Fitting a nanobody to a helical patch of TSTD1

How does a binder get hold of a surface with few large side chains to grip? This site on thiosulfate sulfurtransferase like domain containing 1 (TSTD1) combines helical alanines with a leucine and a methionine, among serines and charged residues. A nanobody has to cover the nonpolar parts while accommodating their polar neighbours.

Target sequence: MAGGSRAPSPAPTVSLPELRSLLASGQARLIDVRSREEVAAGTIPGALNIPVSELESALQMEPAAFQALYSAEKPKREDENLIFFCQVGKRGSQATQLARGLGYTGARNYAGAYREWLEKDG

Starting nanobody: QVQLVESGGGLVQAGGSLRLSCAASGIISSILMLGWYRQAPGKERELVAGIVVIRDRIYYADSVKGRFTISRDNAKNTVYLQMNSLKPEDTAVYYCAAELIEHPAQPYWGQGTQVTVSS

The two are predicted to dock like this:
Amino acid sequence: MAGGSRAPSPAPTVSLPELRSLLASGQARLIDVRSREEVAAGTIPGALNIPVSELESALQMEPAAFQALYSAEKPKREDENLIFFCQVGKRGSQATQLARGLGYTGARNYAGAYREWLEKDG
Amino acid sequence: QVQLVESGGGLVQAGGSLRLSCAASGIISSILMLGWYRQAPGKERELVAGIVVIRDRIYYADSVKGRFTISRDNAKNTVYLQMNSLKPEDTAVYYCAAELIEHPAQPYWGQGTQVTVSS
């Protein structure tokens, strides 16, 4: 196992205080990767819902198709604060690694996720 | 794997109507959107209408709202674009396209059908 013996590196993360700062300054693009059913019960204000199952296709489609599907501008690969989250952190980590593999090198996981957001009153 | 075949294009005078069809065949996984794009010479391709299947919605570009209607016949795996009140600026090659969940090297495209609107 010479070149492949290490566990995969964890996705880069963002803390709740940094997330609040980025949202307040308009510098964050926040993506909720939970299912549509989960998001119907509530999400972080301003978040775009893209379930993790369709995220790879979403980030590779033409910008006009993205706009039609999600009613939002497609993230640019150079965006610095593309932030993914889910309910408890796992899908958000998966989404972050997927996006970084597609060239979104500014992608990070809000690992506290929606559970932390609700516990801490946003 | 997925094949899309457009038909129904042609020459029509301004104010006229055409109906485009797109027949889909092959193995089709879960669908995000079925759409019609158009491309005029020297211009970028634009999405003009789409059935956003995953969200149960229909999308139209502003330039065609009220004039174009997209619909689907699931039994025939066919998508239609009814184009009314055609204008010379609608002249383009029209392409059917499918966005699928599990196929990241997409969209799947048809070969295109020419629509020419004379003044």

All structures and binding effects here are computed, and none is an experimental measurement. Numbering runs sequentially along each chain, without an antibody scheme.

Initially, the binder's CDR1 and CDR2 loops gather around target L69, while CDR3 lies along target E54, E56 and S57. Each variant mutates the best design so far, beginning with this one, and only improvements are carried forward.

Q: Binder Y59 in CDR2 rests on target A68, and E99 in CDR3 grazes target M61 and A65. What's the verdict on Y59M/E99L?

A: Unfavourable, with much weaker predicted binding. The model finds no reliable binding position. Flexible methionine may cover the alanine less well than a flat ring, but either mutation could be responsible.

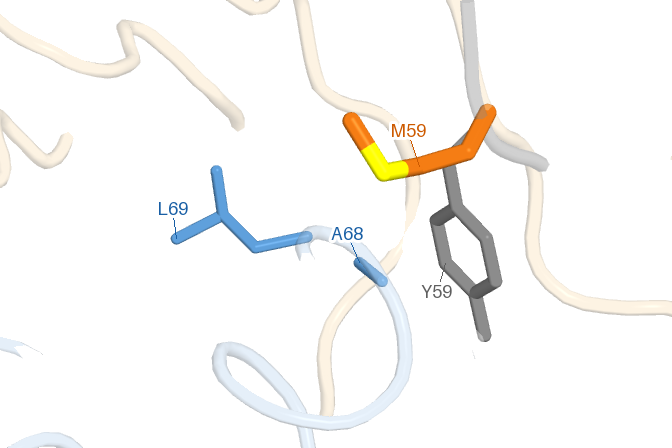
Y59M near target A68 and L69, overlaid on the earlier pose, with the old side chain gray, the new one orange and target residues blue. Here and below, any dashes link polar atoms that lie close in one sampled model; the description keeps to bonds found in a majority of the models.

Q: Binder H103 in CDR3 only brushes target S57. Does H103D weaken or strengthen the grip?

A: It greatly weakens the predicted grip, leaving the binder's placement uncertain. So slight a contact does not explain the loss, though the new charge might disturb this version of the loop.

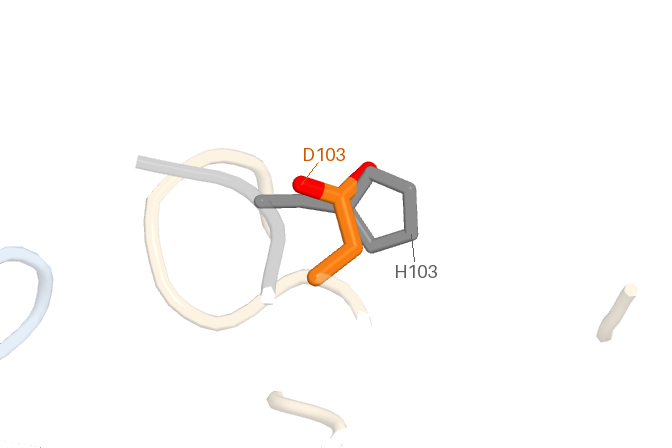
H103D, with no target residue near enough to draw.

Q: Binder L32 in CDR1 lies against target E54 and L69, and E102 in CDR3 skims target S57. Does L32M/E102H gain or lose affinity?

A: Neither; predicted affinity is about the same. M32 keeps leucine's partners and reaches target M61, while H102 makes no lasting contact. Binder I54 gains a backbone hydrogen bond to target R36, but framework R45 loses its salt bridge to target E62. These changes may cancel out.

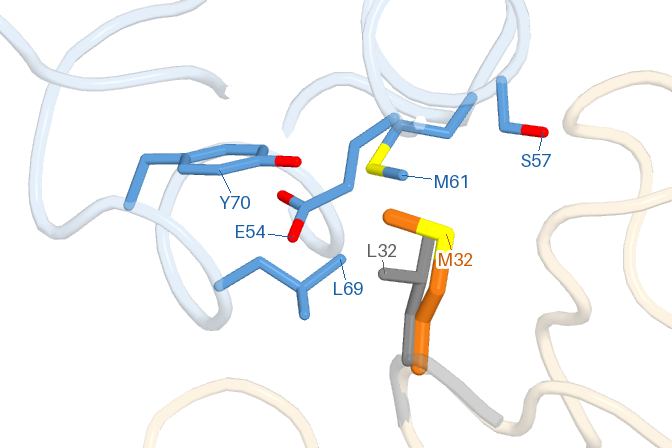
L32M among target E54, S57, M61, L69 and Y70.

Q: Binder R55 in CDR2 hydrogen-bonds to the backbone of target N49 and L69, close to the like charge of target R36. L32 touches target E54 and L69. Would L32I/R55Q hurt the grip?

A: Yes, predicted binding weakens sharply, and no dependable pose emerges. Glutamine removes the charge repulsion and isoleucine stays nonpolar, so simple chemistry offers no clear culprit.

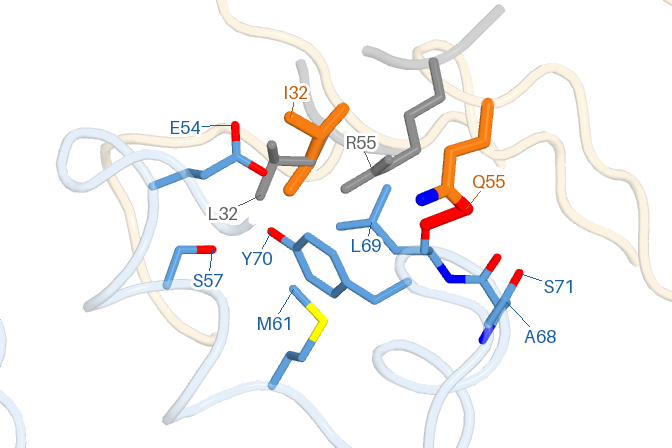
L32I/R55Q with target E54, S57, M61, A68, L69, Y70 and S71.

Q: What about R55G alone, at the arginine that bonds to the target backbone beside target R36?

A: Neutral. Predicted binding is essentially unchanged, although G55 has no stable contact with the target. Relief from repulsion may offset the lost hydrogen bonds. Arginine appears dispensable here, so losing its bonds is unlikely to explain the L32I/R55Q result alone.

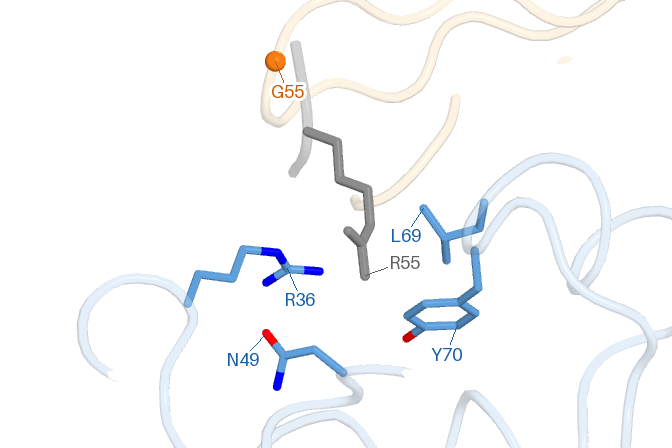
R55G near target R36, N49, L69 and Y70.

Q: Binder V52 in CDR2 presses on target L69, while E99 lightly meets target M61 and A65. Does V52I/E99A loosen or tighten the hold?

A: It loosens the modelled hold considerably, and the complex cannot be placed with confidence. Isoleucine's extra carbon may crowd target L69, though the effect of alanine is not separated out.

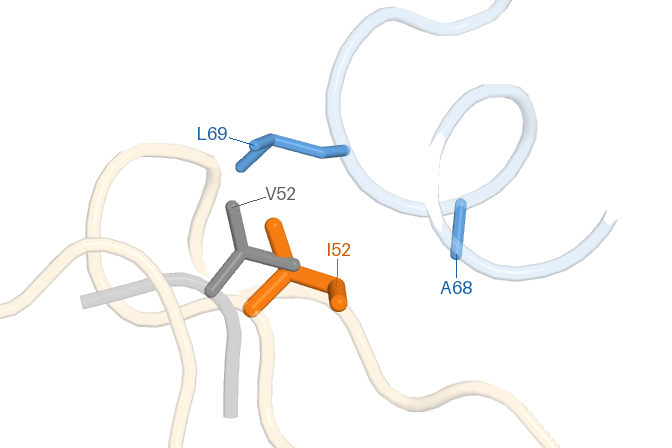
V52I beside target A68 and L69.

Q: Binder L32 sits against target E54 and L69, with E99 at the edge of target M61 and A65. Does affinity rise or fall with L32I/E99F?

A: Neither; computed affinity stays roughly level. F99 packs against target M61 and A65, while I32 keeps only L69. Binder Y37 bonds to target E62 as the R45 salt bridge disappears, and binder L100 and I101 lose their backbone bonds to target S57. Better nonpolar cover seems to be traded for polar contacts.

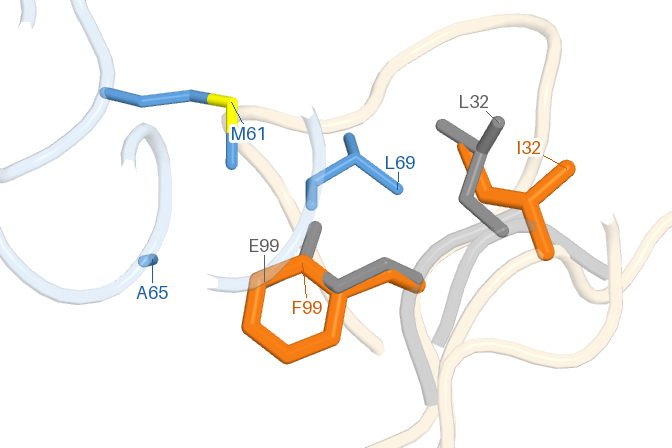
L32I/E99F by target M61, A65 and L69, with the old binder overlaid on the new pose.

Q: Would L32D, replacing the leucine against target E54 and L69, hurt binding?

A: Yes, it is predicted to weaken binding, with no trustworthy pose. A carboxylate probably suits neither neighbour, since it repels glutamate and gives up water to sit beside leucine.

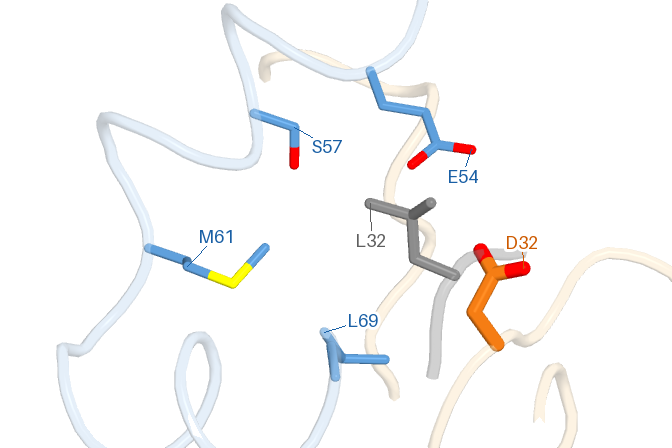
L32D facing target E54, S57, M61 and L69.

Q: Binder L32 contacts target E54 and L69, and Y59 covers target A68. What's the verdict on L32I/Y59F?

A: Strongly unfavourable for predicted binding, with no settled pose. Both variants that replace Y59 fare badly, hinting that its hydroxyl matters, but each carries another mutation. The starting design remains the best so far.

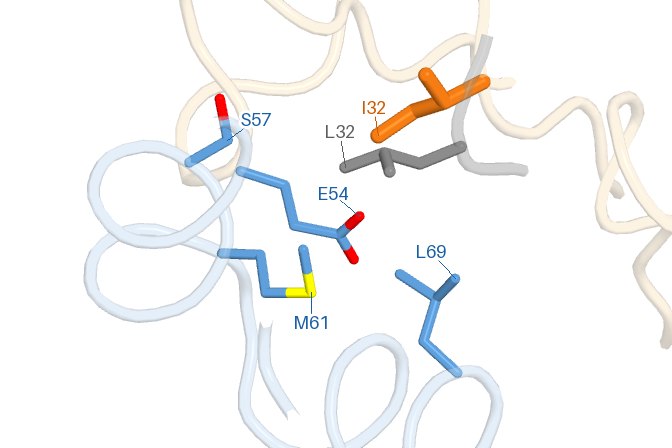
L32I near target E54, S57, M61 and L69, overlaid on the earlier pose.

Q: Binder I54 in CDR2 leans on target R36, and P104 in CDR3 on target E56. Does I54F/P104L weaken or strengthen the grip?

A: It strengthens the predicted grip, and this becomes the best design so far. F54 stays on target R36, where a ring can favourably meet the positive charge. L104 settles among target E54, S57, A58, M61 and L69, and binder A105 reaches target Q60. The R45 salt bridge goes, as does R55's close approach to target R36. Leucine's broad packing is a plausible source of the gain, though phenylalanine may share the credit.

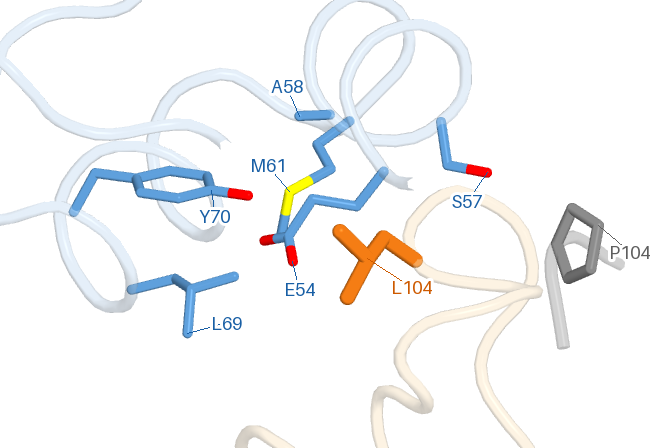
P104L among target E54, S57, A58, M61, L69 and Y70, with the old binder overlaid on the new pose.

Q: Binder E99 now just grazes target A65. Does E99H gain or lose affinity?

A: It gains a great deal of predicted affinity and is carried forward. H99 only skims target M61 and A65; binder A105 picks up target M61, while L32 leaves target L69. These small shifts hardly explain the gain. Removing a negative charge beside nonpolar residues may help, although earlier paired mutations that removed it brought no benefit.

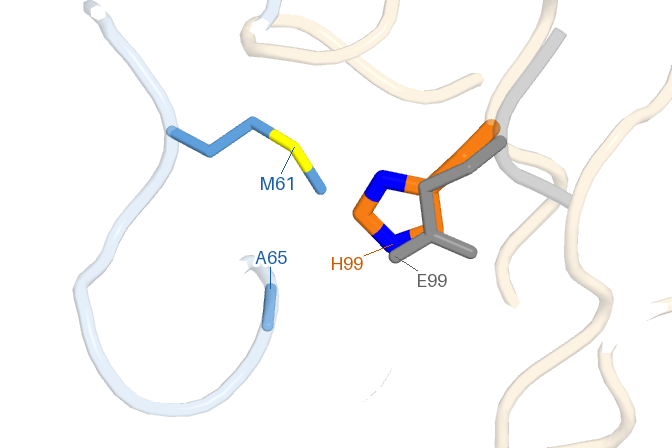
E99H beside target M61 and A65.

Q: Binder L104 nestles against target E54, S57, A58, M61 and L69, with a backbone hydrogen bond to S57. Would L104I hurt the grip?

A: Yes, modelled binding is far weaker. I104 keeps the hydrogen bond but stops packing against target S57 and A58, and binder I101 loses target E54. Isoleucine branches closer to the backbone than leucine, so shape is the likely problem.

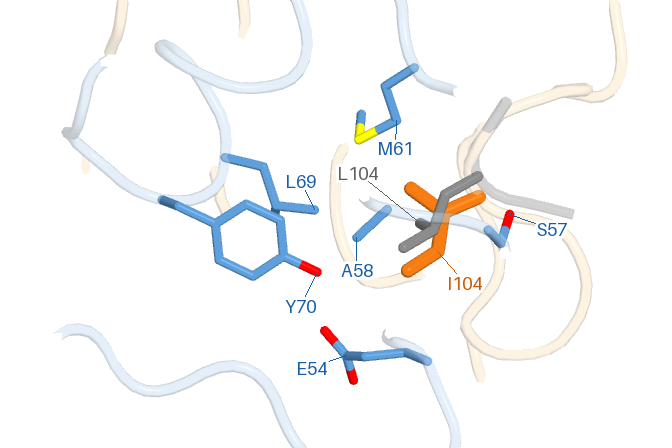
L104I among target E54, S57, A58, M61, L69 and Y70.

Q: Binder H99 brushes target M61 and A65, and L104 fills the space between target E54, S57, A58, M61 and L69. What's the verdict on H99F/L104N?

A: Unfavourable, with weaker computed binding. F99 packs on target A65, but N104 retains only the backbone bond to target S57. Binder A105 loses target S57 and M61, while L32 and Y37 gain contacts. A polar amide probably cannot replace leucine's packing, though F99 may also contribute.

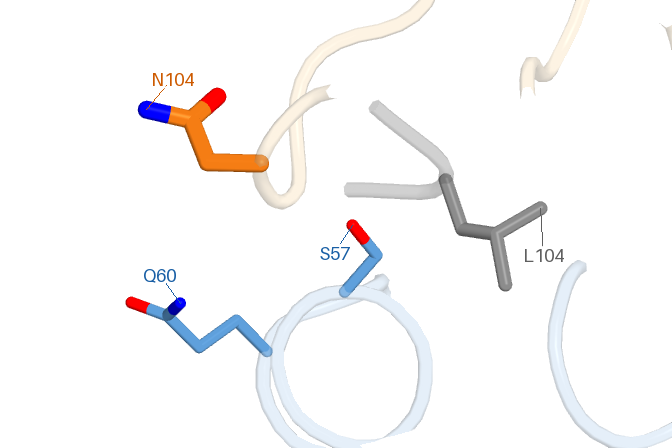
L104N near target S57 and Q60, with the old binder overlaid on the new pose.

Q: In CDR3, binder I101 rests on target E54, while A105 touches target Q60 and M61 and bonds through its backbone to target S57. Does I101V/A105P weaken or strengthen the hold?

A: It weakens the predicted hold substantially. The shorter V101 scarcely reaches target E54. P105 keeps its packing but loses the hydrogen bond, consistent with proline lacking a backbone NH. Binder L104 also slips from target E54 and A58, suggesting a distorted loop, though neither mutation is isolated.

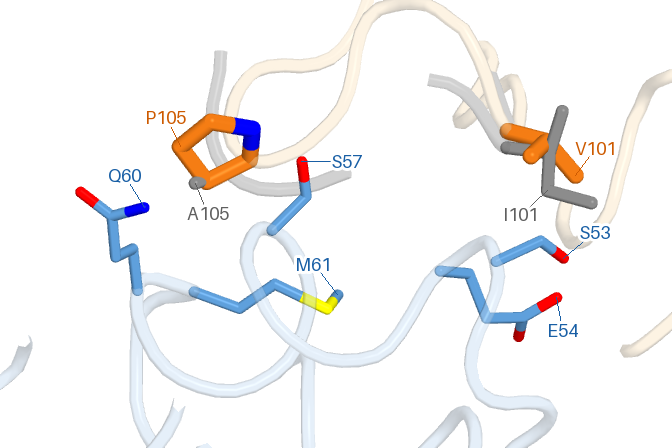
I101V/A105P along target S53, E54, S57, Q60 and M61.

Q: Binder F54 lies on target R36, and L104 spans target E54, S57, A58, M61 and L69. Does F54W/L104I gain or lose affinity?

A: It loses much of its predicted affinity. W54 still meets target R36, while I104 loses both packing on target S57 and A58 and the backbone bond. L104I is already very damaging alone, so this says little about tryptophan.

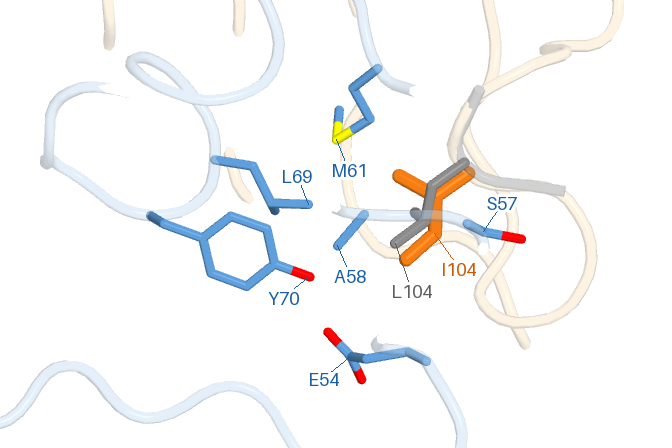
L104I with target E54, S57, A58, M61, L69 and Y70.

Q: Binder M33 in CDR1 covers target A65, A68 and L69, and H103 skims target S57. Would M33L/H103D hurt binding?

A: No, it is predicted to improve binding, and it becomes the best design so far. L33 keeps methionine's partners, and D103 still only brushes target S57. Binder F54 gains target L69, while I101 loses target E54 and A105 loses target S57 and M61. Less flexible leucine may suit this patch, but the contacts do not settle the cause. H103D alone is very harmful in the starting design, so its effect may depend on its surroundings.

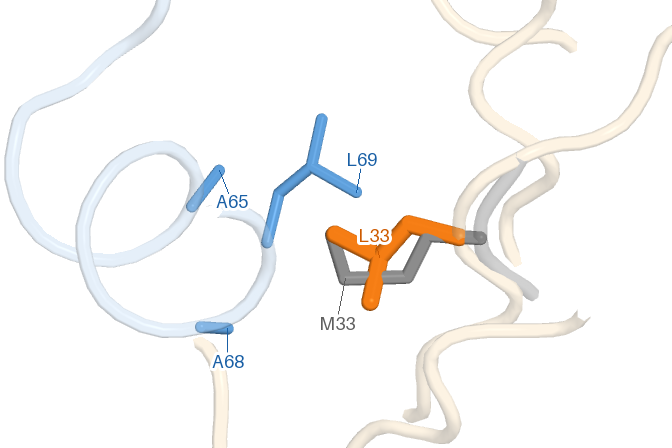
M33L against target A65, A68 and L69.

Q: Binder L32 now barely reaches target R36, E54 and L69, while L104 remains against target E54, S57, A58, M61 and L69. What's the verdict on L32F/L104F?

A: Very unfavourable for predicted binding, with no convincing pose. Both rings would point toward the same region and may overcrowd it, though either alone could be at fault.

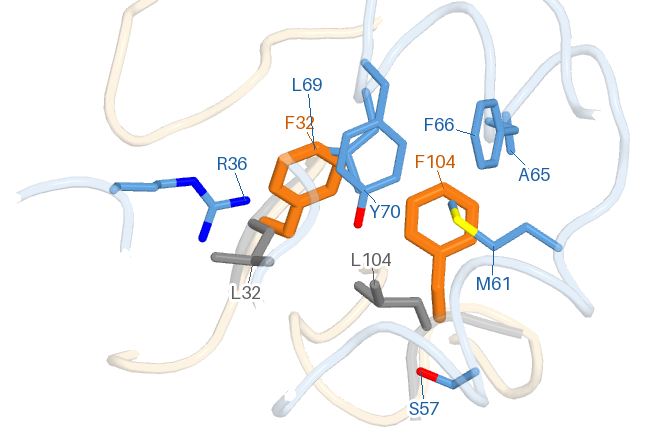
L32F/L104F near target R36, S57, M61, A65, F66, L69 and Y70, overlaid on the earlier pose.

The best design overall carries M33L/I54F/E99H/H103D/P104L. It has a confidently modelled interface and far better predicted binding than the start.

Final nanobody: QVQLVESGGGLVQAGGSLRLSCAASGIISSILLLGWYRQAPGKERELVAGIVVFRDRIYYADSVKGRFTISRDNAKNTVYLQMNSLKPEDTAVYYCAAHLIEDLAQPYWGQGTQVTVSS

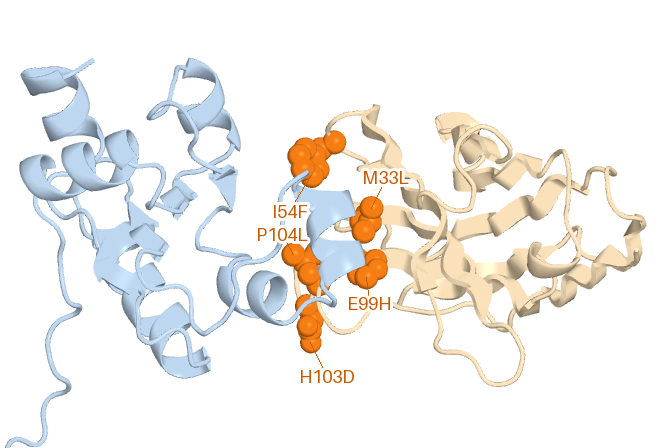
The final complex, with the target pale blue, the binder pale orange and the side chains that differ from the start as orange spheres.

For this target, the predictions favour closely fitted nonpolar cover. Binder L33, V52 and F54 gather on target L69, with F54 also against target R36. Framework L47 covers target A64 and A65, and Y59 covers target A68. Binder R57 supplies hydrogen bonds to target S71 and the L69 backbone.

In CDR3, they favour leucine at 104, packed between target E54, S57, A58, M61 and L69 and bonded to S57 through its backbone. Histidine is preferred to glutamate at 99, beside target M61, and small A105 lies against target Q60. The final interface does without the R45 salt bridge or steady contacts from R55.

The clearest things to avoid are isoleucine at binder position 104 and aspartate at 32. Paired mutations also suggest caution with polar or aromatic residues at 104, proline at 105, extra bulk at 52 and replacing Y59.